Researcher: How does an antibody grip a mostly helical surface where exposed aromatic and aliphatic side chains lie beside acids and amides? The greasy groups favor burial, while the polar ones need water or a hydrogen-bonding partner. Our target is a carrier domain-containing protein from Arcobacteraceae.

The target sequence is: MSEIIETINRILVEENAKPLKNENDLLIDSELDSFGYAILWIELNEEYKCFPVEYVNEIDYETYKLKDLIERIQNAS

The starting antibody Fv is: VH: QVHLVQSGAEVKEPGSSVTVSCKASGGSFSKSAFSWVRQAPGQGLEWMGGIMPFYDLVTSAQRFQGRVTFTADESTTTVYMDLSSLRSDDTAVYYCARGRYGIDLGSPGGFIVPLDSWGQGTLVTVSS VL: EIVMTQSPATLSLSSGERATLSCRASRSINTNLAWYQQKPGQAPRLLIYDASKLATGFSARFAGSGSGTEFTLTISSLQSEDSAIYYCQQPPGGDTSTFGQGTKVEIK

Predicted complex (target, then binder):
């Protein structure tokens, strides 16, 4: 739970983006750039194995929230 | 510092096939996207297609579909281009090129790959 | 398919002059545009990415600008080593990519 958020925010900060704290925050509120998003998905998939290209390609960044990201990880066990 | 080293020049007969290899060293192979770009003598650059090894995604320019194949071998950090049914207007220098990729937020399923590293080029000459 | 159109075909200037190269996309590509420098007998080098970001190893004399469909590469004070062909590109992604036909810059 908090360890998942800590992992996400570590990657965000390493990519010069803003950490997210509220589950209802949009992922785009982090202000990642295009390359930062690619790093995020690669590193989360290496860690949790639940971000295949099919999933990543369907993300609607206008609506994708931190809670959607956390729930994806939690449901992958 | 990513370095790309390509296989040597080839002279081919019309109707045959060629495979050009490109060994990548340095950087992260999984965080890279690779493109193949050719340049006929005295002409500009022509993008042929490429591969994103992490996602196993292969894209070909429409004019080469049906006769070009791109593959990657992560264990040797090598990418390959195979071009078949060669003809004289395929005579060109073939470059492999690599870049970090980004997500195109305005286009679902889109990526952005500026090509920050280039191989030395491989001259393929198809006899007339 | 996006068509990238460069102008002029050849730009012949004296050392120290300001060079201005244009690239136009047939439809909007936002800032997804790269510029490459290619010298004779060499592979291209990435010069500019994301329309305006300078690649490592190039002087700040090179500047990229533009968004949407109209893009410019400027060389503020042309040096002899800048003699090359410059290509713009809509970079590849999960779809196709296109290069412009090139602008040759030469020193008188």
């Amino acid at each position: 739970m908090s360890e998942i958020i800590e992992t996400i925010n570590r990657i965000l900060v390493e990519e010069n983006a803003k950490p997210l704290k509220n589950e209802n925050d949009l992922l785009i509120d982090s202000e990642l750039d295009s390359f930062g998003y690619a790093i995020l998905w690669i590193e989360l998939n290496e860690e949790y194995k639940c971000f295949p290209v099919e999933y990543v390609n369907e993300i609607d960044y206008e609506t994708y929230k931190l809670k959607d990201l956390i729930e994806r990880i939690q449901n992958a066990s | 510092q990513v370095h790309l080293v390509q296989s040597g020049a080839e002279v081919k007969e019309p109707g045959s096939s060629v495979t050009v290899s490109c060994k990548a060293s340095g950087g992260s192979f999984s965080k890279s996207a690779f493109s193949w770009v050719r340049q006929a003598p005295g002409q500009g650059l022509e993008w042929m297609g490429g591969i994103m090894p992490f996602y196993d995604l292969v894209t070909s320019a429409q004019r080469f579909q049906g006769r070009v194949t791109f593959t990657a071998d992560e264990s040797t950090t090598t990418v390959y281009m195979d071009l078949s049914s060669l003809r004289s207007d395929d005579t060109a220098v073939y470059y492999c090129a690599r870049g970090r990729y980004g997500i195109d937020l305005g286009s679902p399923g889109g990526f952005i790959v500026p090509l920050d590293s280039w191989g030395q080029g491989t001259l393929v000459t198809v006899s007339s | 398919e996006i068509v990238m159109t460069q102008s002029p075909a050849t730009l012949s200037l004296s050392s120290g002059e300001r060079a201005t190269l244009s690239c136009r996309a047939s439809r909007s590509i936002n800032t997804n545009l790269a510029w490459y420098q290619q010298k004779p007998g060499q592979a291209p080098r990435l010069l500019i990415y994301d329309a305006s970001k300078l690649a490592t190893g190039f002087s700040a004399r090179f500047a990229g600008s533009g968004s949407g469909t109209e893009f410019t590469l400027t060389i503020s004070s042309l040096q002899s080593e800048d003699s090359a062909i410059y290509y713009c590109q809509q970079p590849p992604g999960g779809d196709t990519s296109t290069f412009g036909q090139g602008t040759k810059v030469e020193i008188k």

Modeller: The structures and outcomes here are all computational predictions, with no experimental measurement behind them. Numbering is sequential along each chain. Antibody residues are marked heavy or light, and all others belong to the target. Each variant is compared with the parent sequence, the best design up to that point.

Researcher: Heavy Phe54, in CDR-H2, rests against target Ile42, Asn45 and Glu46. What does Phe54Met do?

Modeller: It ranks lower. Methionine keeps Ile42 and Glu46 but loses Asn45. It may give up the ring's rigidity while offering little to these polar neighbors.

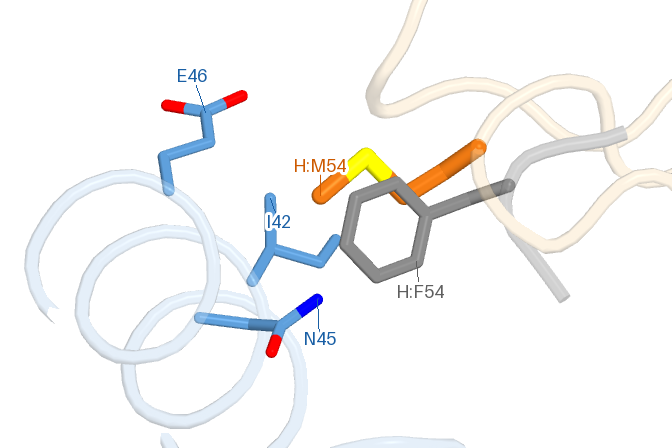
Heavy Phe54Met beside target Ile42, Asn45 and Glu46, with the old side chain gray, the new one orange and the target's residues blue. Each close-up shows one of several predicted models, with close polar atoms joined by dashes; the description keeps to bonds found in a majority of the models.

Researcher: In CDR-H3, heavy Arg100 touches target Phe35, and heavy Gly109 forms a backbone hydrogen bond with Asn57. What about Arg100Gly/Gly109Pro?

Modeller: The calculation strongly disfavors it and gives no reliable binding pose. Glycine removes the side chain against Phe35, while proline restricts the backbone and lacks an amide hydrogen. Either could be responsible.

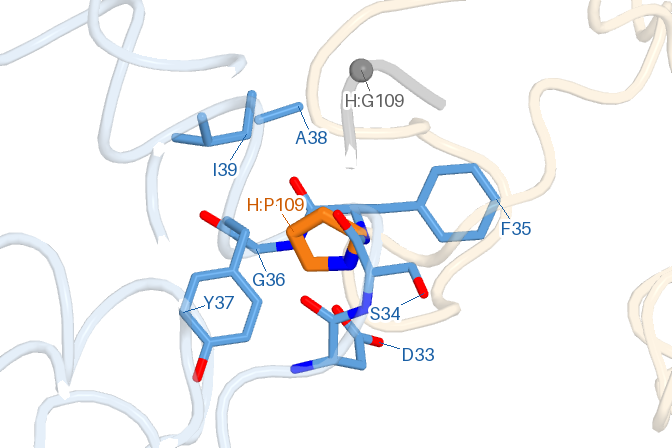
Heavy Gly109Pro, overlaid on the parent's pose, with target residues Asp33 through Ile39.

Researcher: Heavy Lys31, in CDR-H1, touches target Ile42 and forms a salt bridge with Glu43. Heavy Ile103, in CDR-H3, hydrogen-bonds through its backbone to Ser34 and nestles among Tyr37, Ala38, Trp41 and Tyr61. How does Lys31Val/Ile103Ser fare?

Modeller: It is predicted to bind far more weakly, and its placement is uncertain. Losing both a charge pair and hydrophobic bulk plausibly explains this, though their shares are unknown.

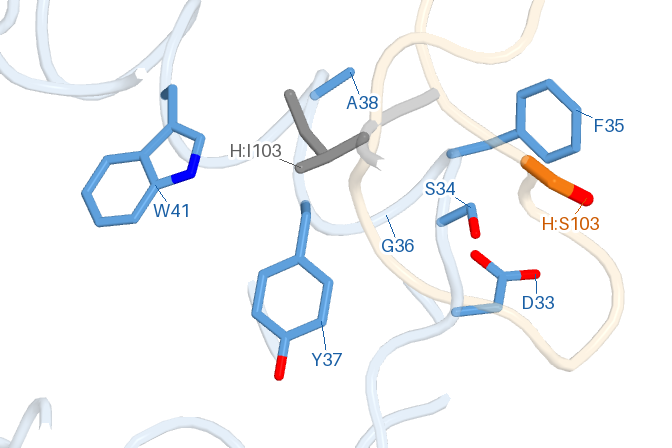
Heavy Ile103Ser, overlaid on the parent's pose, near target Ser34, Tyr37, Ala38 and Trp41.

Researcher: Heavy Tyr55, in CDR-H2, contacts target Val53. Suppose we change it along with that same isoleucine, in Tyr55Lys/Ile103Leu?

Modeller: That is far inferior by the score, with no dependable pose. Lysine brings charge to a nonpolar contact, and leucine branches differently from isoleucine, so either might spoil the fit.

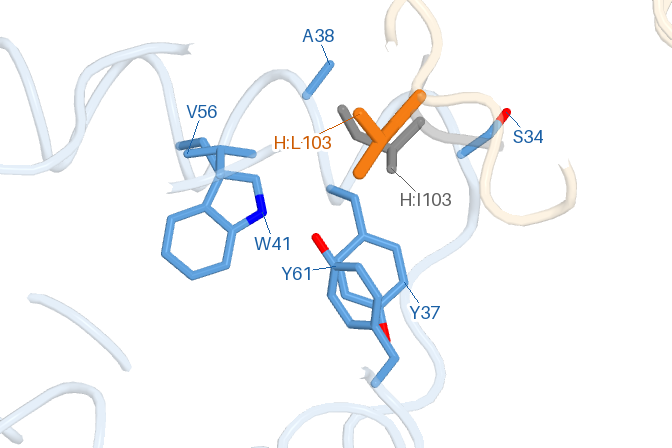
Heavy Ile103Leu with target Ser34, Tyr37, Ala38, Trp41, Val56 and Tyr61.

Researcher: Light Tyr49, a framework residue, lies against target Phe35. What happens with Tyr49Asp?

Modeller: The variant ranks lower. Aspartate makes no lasting contact with the target, and a short, charged group is probably a poor partner for a phenyl ring.

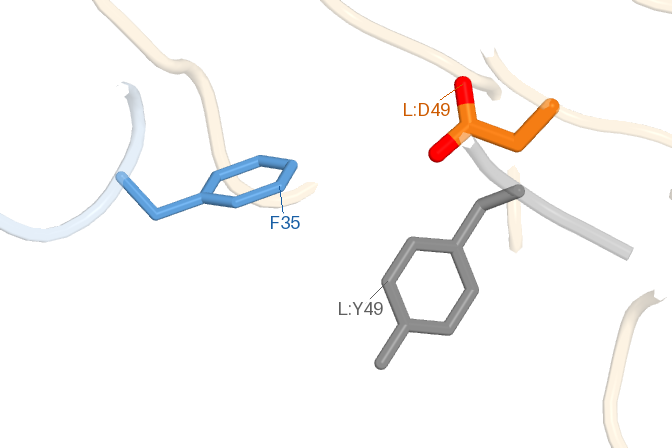
Light Tyr49Asp and target Phe35.

Researcher: Heavy Tyr101, in CDR-H3, covers target Ala38 and Ile42. What if heavy Tyr101Asp is paired with light Tyr49Pro, at the Phe35 contact?

Modeller: Predicted binding is much weaker, and no convincing pose emerges. Both aromatic contacts are removed, and proline may also distort the framework.

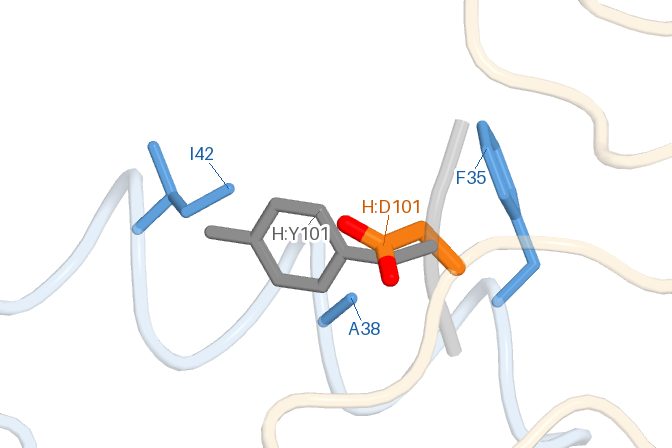
Heavy Tyr101Asp with target Phe35, Ala38 and Ile42.

Researcher: And heavy Tyr55His/light Tyr49Val, where the tyrosines meet target Val53 and Phe35 respectively?

Modeller: The calculation disfavors it. Both replacements keep their partners, although heavy Phe54 loses Asn45. The smaller side chains may cover these nonpolar surfaces less well.

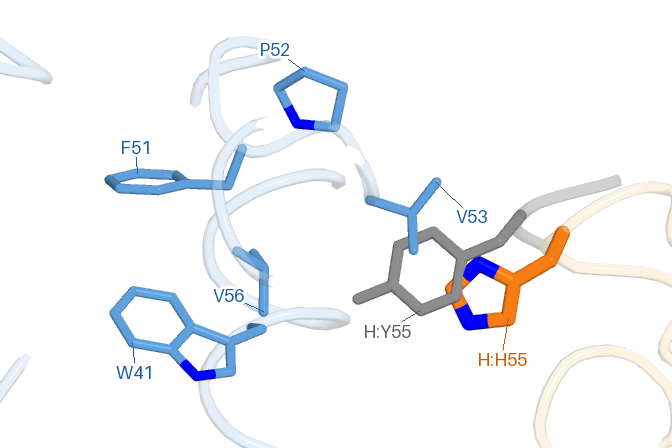
Heavy Tyr55His with target Trp41, Phe51, Pro52, Val53 and Val56.

Researcher: Heavy Gly109 has that backbone bond to target Asn57, and nearby heavy Phe111 touches Val53. How does Gly109Leu/Phe111Ile compare?

Modeller: It ranks far lower and cannot be placed with confidence. The loop may need glycine's freedom, the ring's broad face, or both.

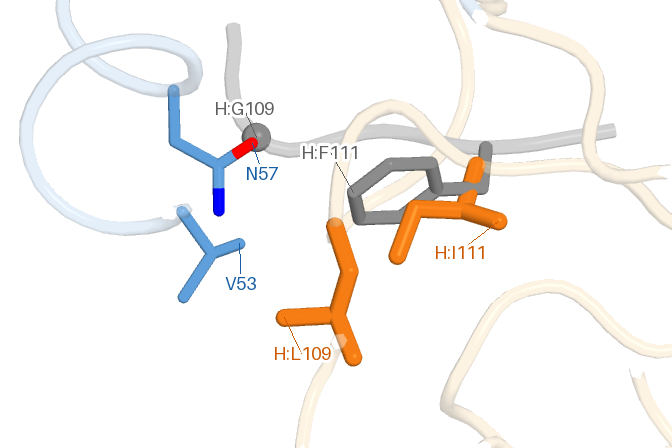
Heavy Gly109Leu/Phe111Ile with target Val53 and Asn57.

Researcher: Heavy Leu105, in CDR-H3, leans on target Tyr37 and Tyr61. What comes of heavy Tyr55Phe/Leu105Phe, which also alters the Val53 contact?

Modeller: It is about level by the score, so the parent sequence stays. Both phenylalanines retain the old partners, and heavy Phe105 adds Ser34. Heavy Phe111 gains Ala38 and Val56, while heavy Tyr101 loses Ala38 and heavy Pro114 loses Phe35. Gains and losses may cancel.

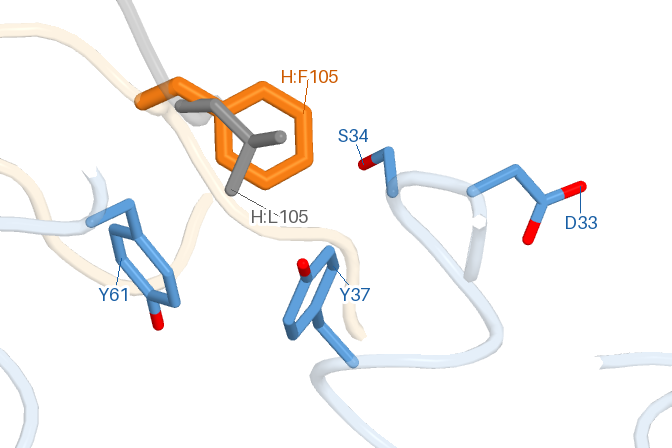
Heavy Leu105Phe with target Asp33, Ser34, Tyr37 and Tyr61.

Researcher: What about heavy Tyr101Glu alone, replacing the ring over target Ala38 and Ile42?

Modeller: It is strongly disfavored by the calculation, with no trustworthy pose. A carboxylate is probably costly to bury on this nonpolar patch of an acidic protein, which would fit the aspartate variant too.

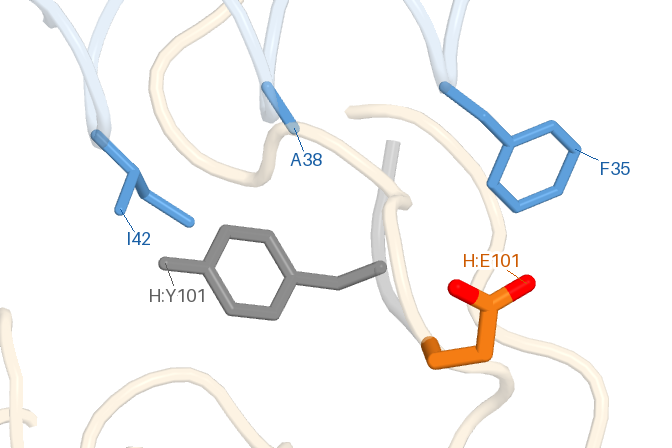
Heavy Tyr101Glu, overlaid on the parent's pose, with target Phe35, Ala38 and Ile42.

Researcher: And heavy Leu105Asn, at the contact with target Tyr37 and Tyr61?

Modeller: This one is predicted to bind more weakly. Asparagine touches only Tyr61. Leucine and phenylalanine reach both rings, suggesting that the position needs nonpolar bulk.

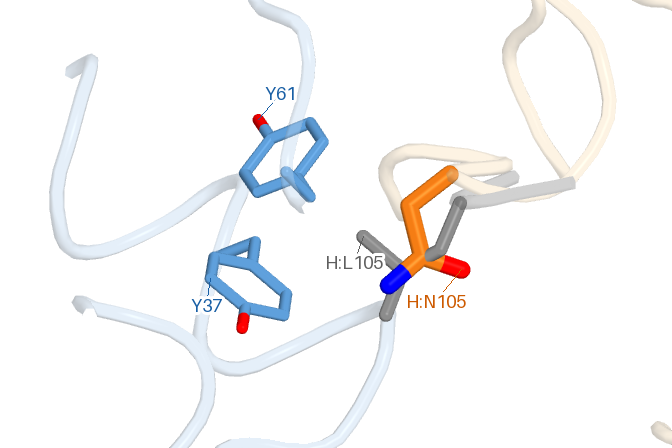
Heavy Leu105Asn with target Tyr37 and Tyr61.

Researcher: Heavy Ser28, in CDR-H1, has no persistent target contact, while heavy Tyr55 meets Val53. How does Ser28Thr/Tyr55Phe do?

Modeller: It is far superior by the score and becomes the parent sequence. Heavy Thr28 makes no steady contact either, but heavy Phe55 reaches Ile42 as well as Val53. CDR-H3 shifts its contacts: heavy Ser107 hydrogen-bonds to Asp60, heavy Pro108 meets Glu58, and heavy Gly109 trades Asn57 for the Ile59 backbone. Heavy Tyr101 loses Ala38, and heavy Pro114 loses Phe35. Dropping the hydroxyl may ease burial, but the earlier variant with Tyr55Phe was level, and neither mutation is tested alone.

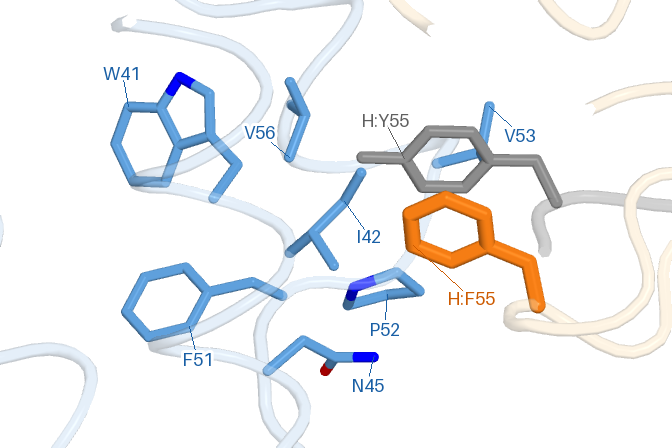
Heavy Tyr55Phe with target Trp41, Ile42, Asn45, Phe51, Pro52, Val53 and Val56.

Researcher: On this parent, what does heavy Phe54Asn do to the contact with target Ile42, Asn45 and Glu46?

Modeller: The variant ranks higher and is carried forward. Asparagine touches only Ile42, but heavy Phe55 gains Asn45 and heavy Met52 gains Val53. Unlike phenylalanine or methionine, a small amide may suit this polar edge and let its neighbors settle.

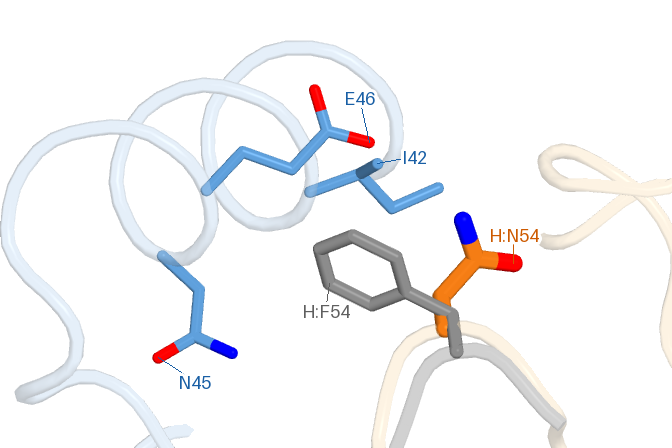
Heavy Phe54Asn with target Ile42, Asn45 and Glu46.

Researcher: Heavy Phe111 now contacts target Ala38, Val53 and Val56, with a backbone hydrogen bond to Asn57. What about heavy Asn54Phe/Phe111Ile, which also restores the ring beside Ile42?

Modeller: It is predicted to bind much more weakly. Heavy Phe54 regains Glu46 and light Tyr49 regains Phe35, but heavy Ile111 loses Ala38, heavy Met52 loses Val53, and heavy Phe55 loses Ile42 and Asn45. Reversing the previous gain probably explains part of the drop, and isoleucine's shorter reach may add to it.

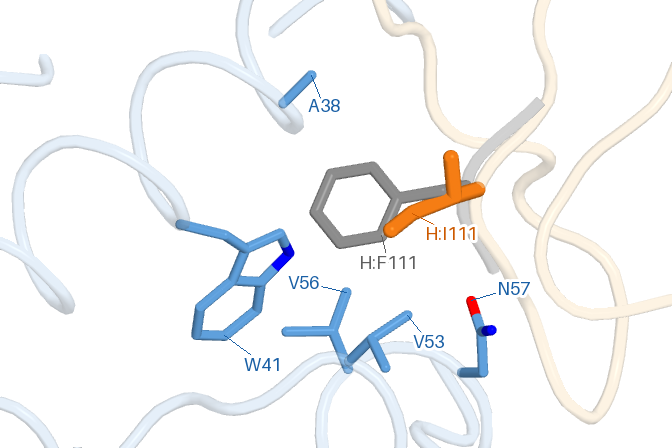
Heavy Phe111Ile with target Ala38, Trp41, Val53, Val56 and Asn57.

Researcher: Heavy Met52, in CDR-H2, touches target Val53, and heavy Arg100 touches Phe35. How about Met52Phe/Arg100His?

Modeller: By the score it is far inferior. Heavy Phe52 has no stable target contact, although histidine keeps Phe35 and heavy Asn54 gains a hydrogen bond to Glu46. These contacts do not explain so large a drop.

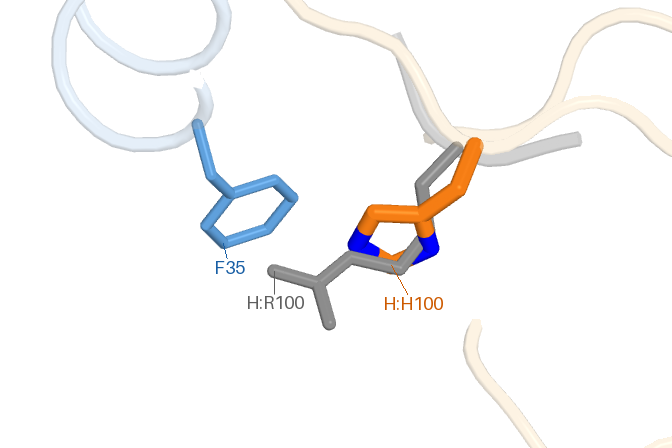
Heavy Arg100His and target Phe35.

Researcher: Light Gly94, in CDR-L3, only grazes target Val53 and Asn57. What does Gly94Leu do?

Modeller: It is disfavored by the calculation. Leucine packs against both, and light Tyr49 regains Phe35, but heavy Met52, Ser107 and Pro108 lose Val53, Asp60 and Glu58 respectively. The added bulk seems to displace other contacts.

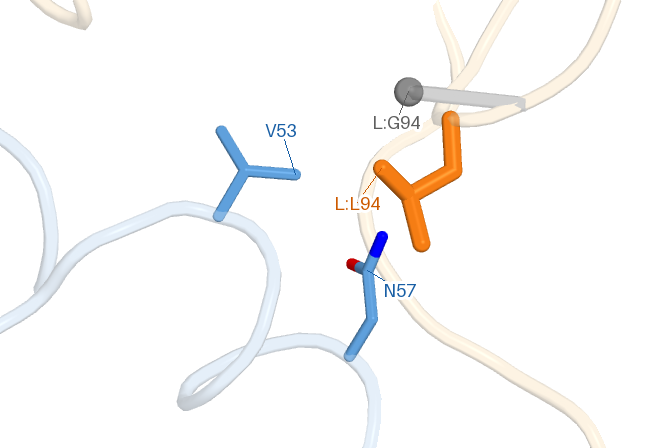
Light Gly94Leu with target Val53 and Asn57.

Researcher: Neither heavy Ser30, in CDR-H1, nor heavy Pro114, in CDR-H3, holds a steady target contact in this parent. What about Ser30Tyr/Pro114Trp?

Modeller: It is predicted to bind more tightly and becomes the parent sequence. Heavy Tyr30 lies along Ile42, Glu43 and Glu46 and hydrogen-bonds to Glu43, while heavy Trp114 meets Phe35. Heavy Asn54 gains hydrogen bonds to Asn45 and Glu46, though heavy Met52, Ser107 and Pro108 lose their contacts. The larger rings probably bridge gaps, but the credit cannot be divided.

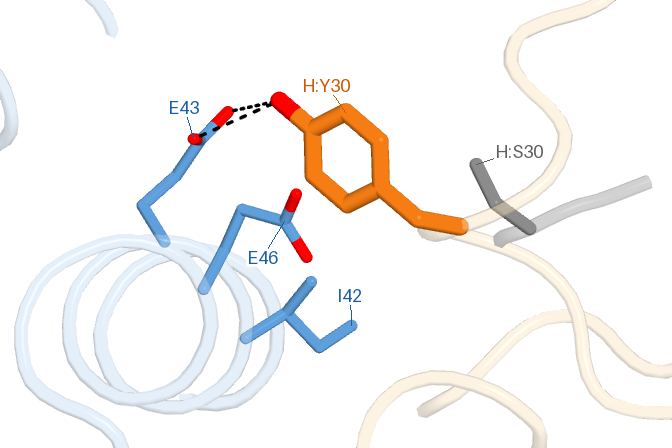
Heavy Ser30Tyr with target Ile42, Glu43 and Glu46.

Researcher: Which design is best overall?

Modeller: That one, carrying heavy Ser28Thr/Ser30Tyr/Phe54Asn/Tyr55Phe/Pro114Trp. It ranks far higher than the start, and its interface is predicted with confidence.

Its sequence is: VH: QVHLVQSGAEVKEPGSSVTVSCKASGGTFYKSAFSWVRQAPGQGLEWMGGIMPNFDLVTSAQRFQGRVTFTADESTTTVYMDLSSLRSDDTAVYYCARGRYGIDLGSPGGFIVWLDSWGQGTLVTVSS VL: EIVMTQSPATLSLSSGERATLSCRASRSINTNLAWYQQKPGQAPRLLIYDASKLATGFSARFAGSGSGTEFTLTISSLQSEDSAIYYCQQPPGGDTSTFGQGTKVEIK

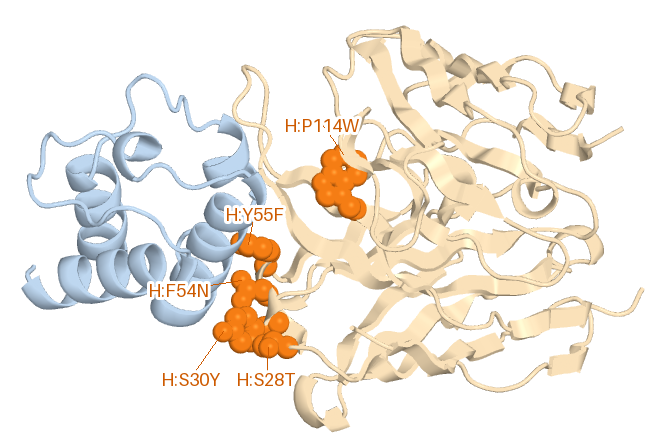
The whole final complex, with the target pale blue, the binder pale orange and side chains that differ from the start as orange spheres.

Researcher: So what does this target want from a binder?

Modeller: The predictions favor a nonpolar center built largely from CDR-H3. Heavy Ile103 and Leu105 sit against target Tyr37 and Tyr61, heavy Tyr101 covers Ile42, and heavy Phe111 spans Ala38, Trp41, Val53 and Val56. Heavy Phe55 extends that surface toward Phe51 and Pro52, while heavy Arg100, heavy Trp114 and light Tyr49 surround Phe35. Backbone hydrogen bonds hold Ser34 and Asn57.

At the polar edge they favor hydrogen-bonding or positive side chains: heavy Tyr30 and Lys31 at Glu43, and a small amide at heavy 54 beside Asn45 and Glu46. Heavy Glu74 lies near Glu46, a possible repulsion that remains untested.

They disfavor acids at heavy 101 and light 49, asparagine at heavy 105, and leucine at light 94. Changes at heavy 100, 103, 109 and 111 also look risky, although that evidence comes only from paired mutations.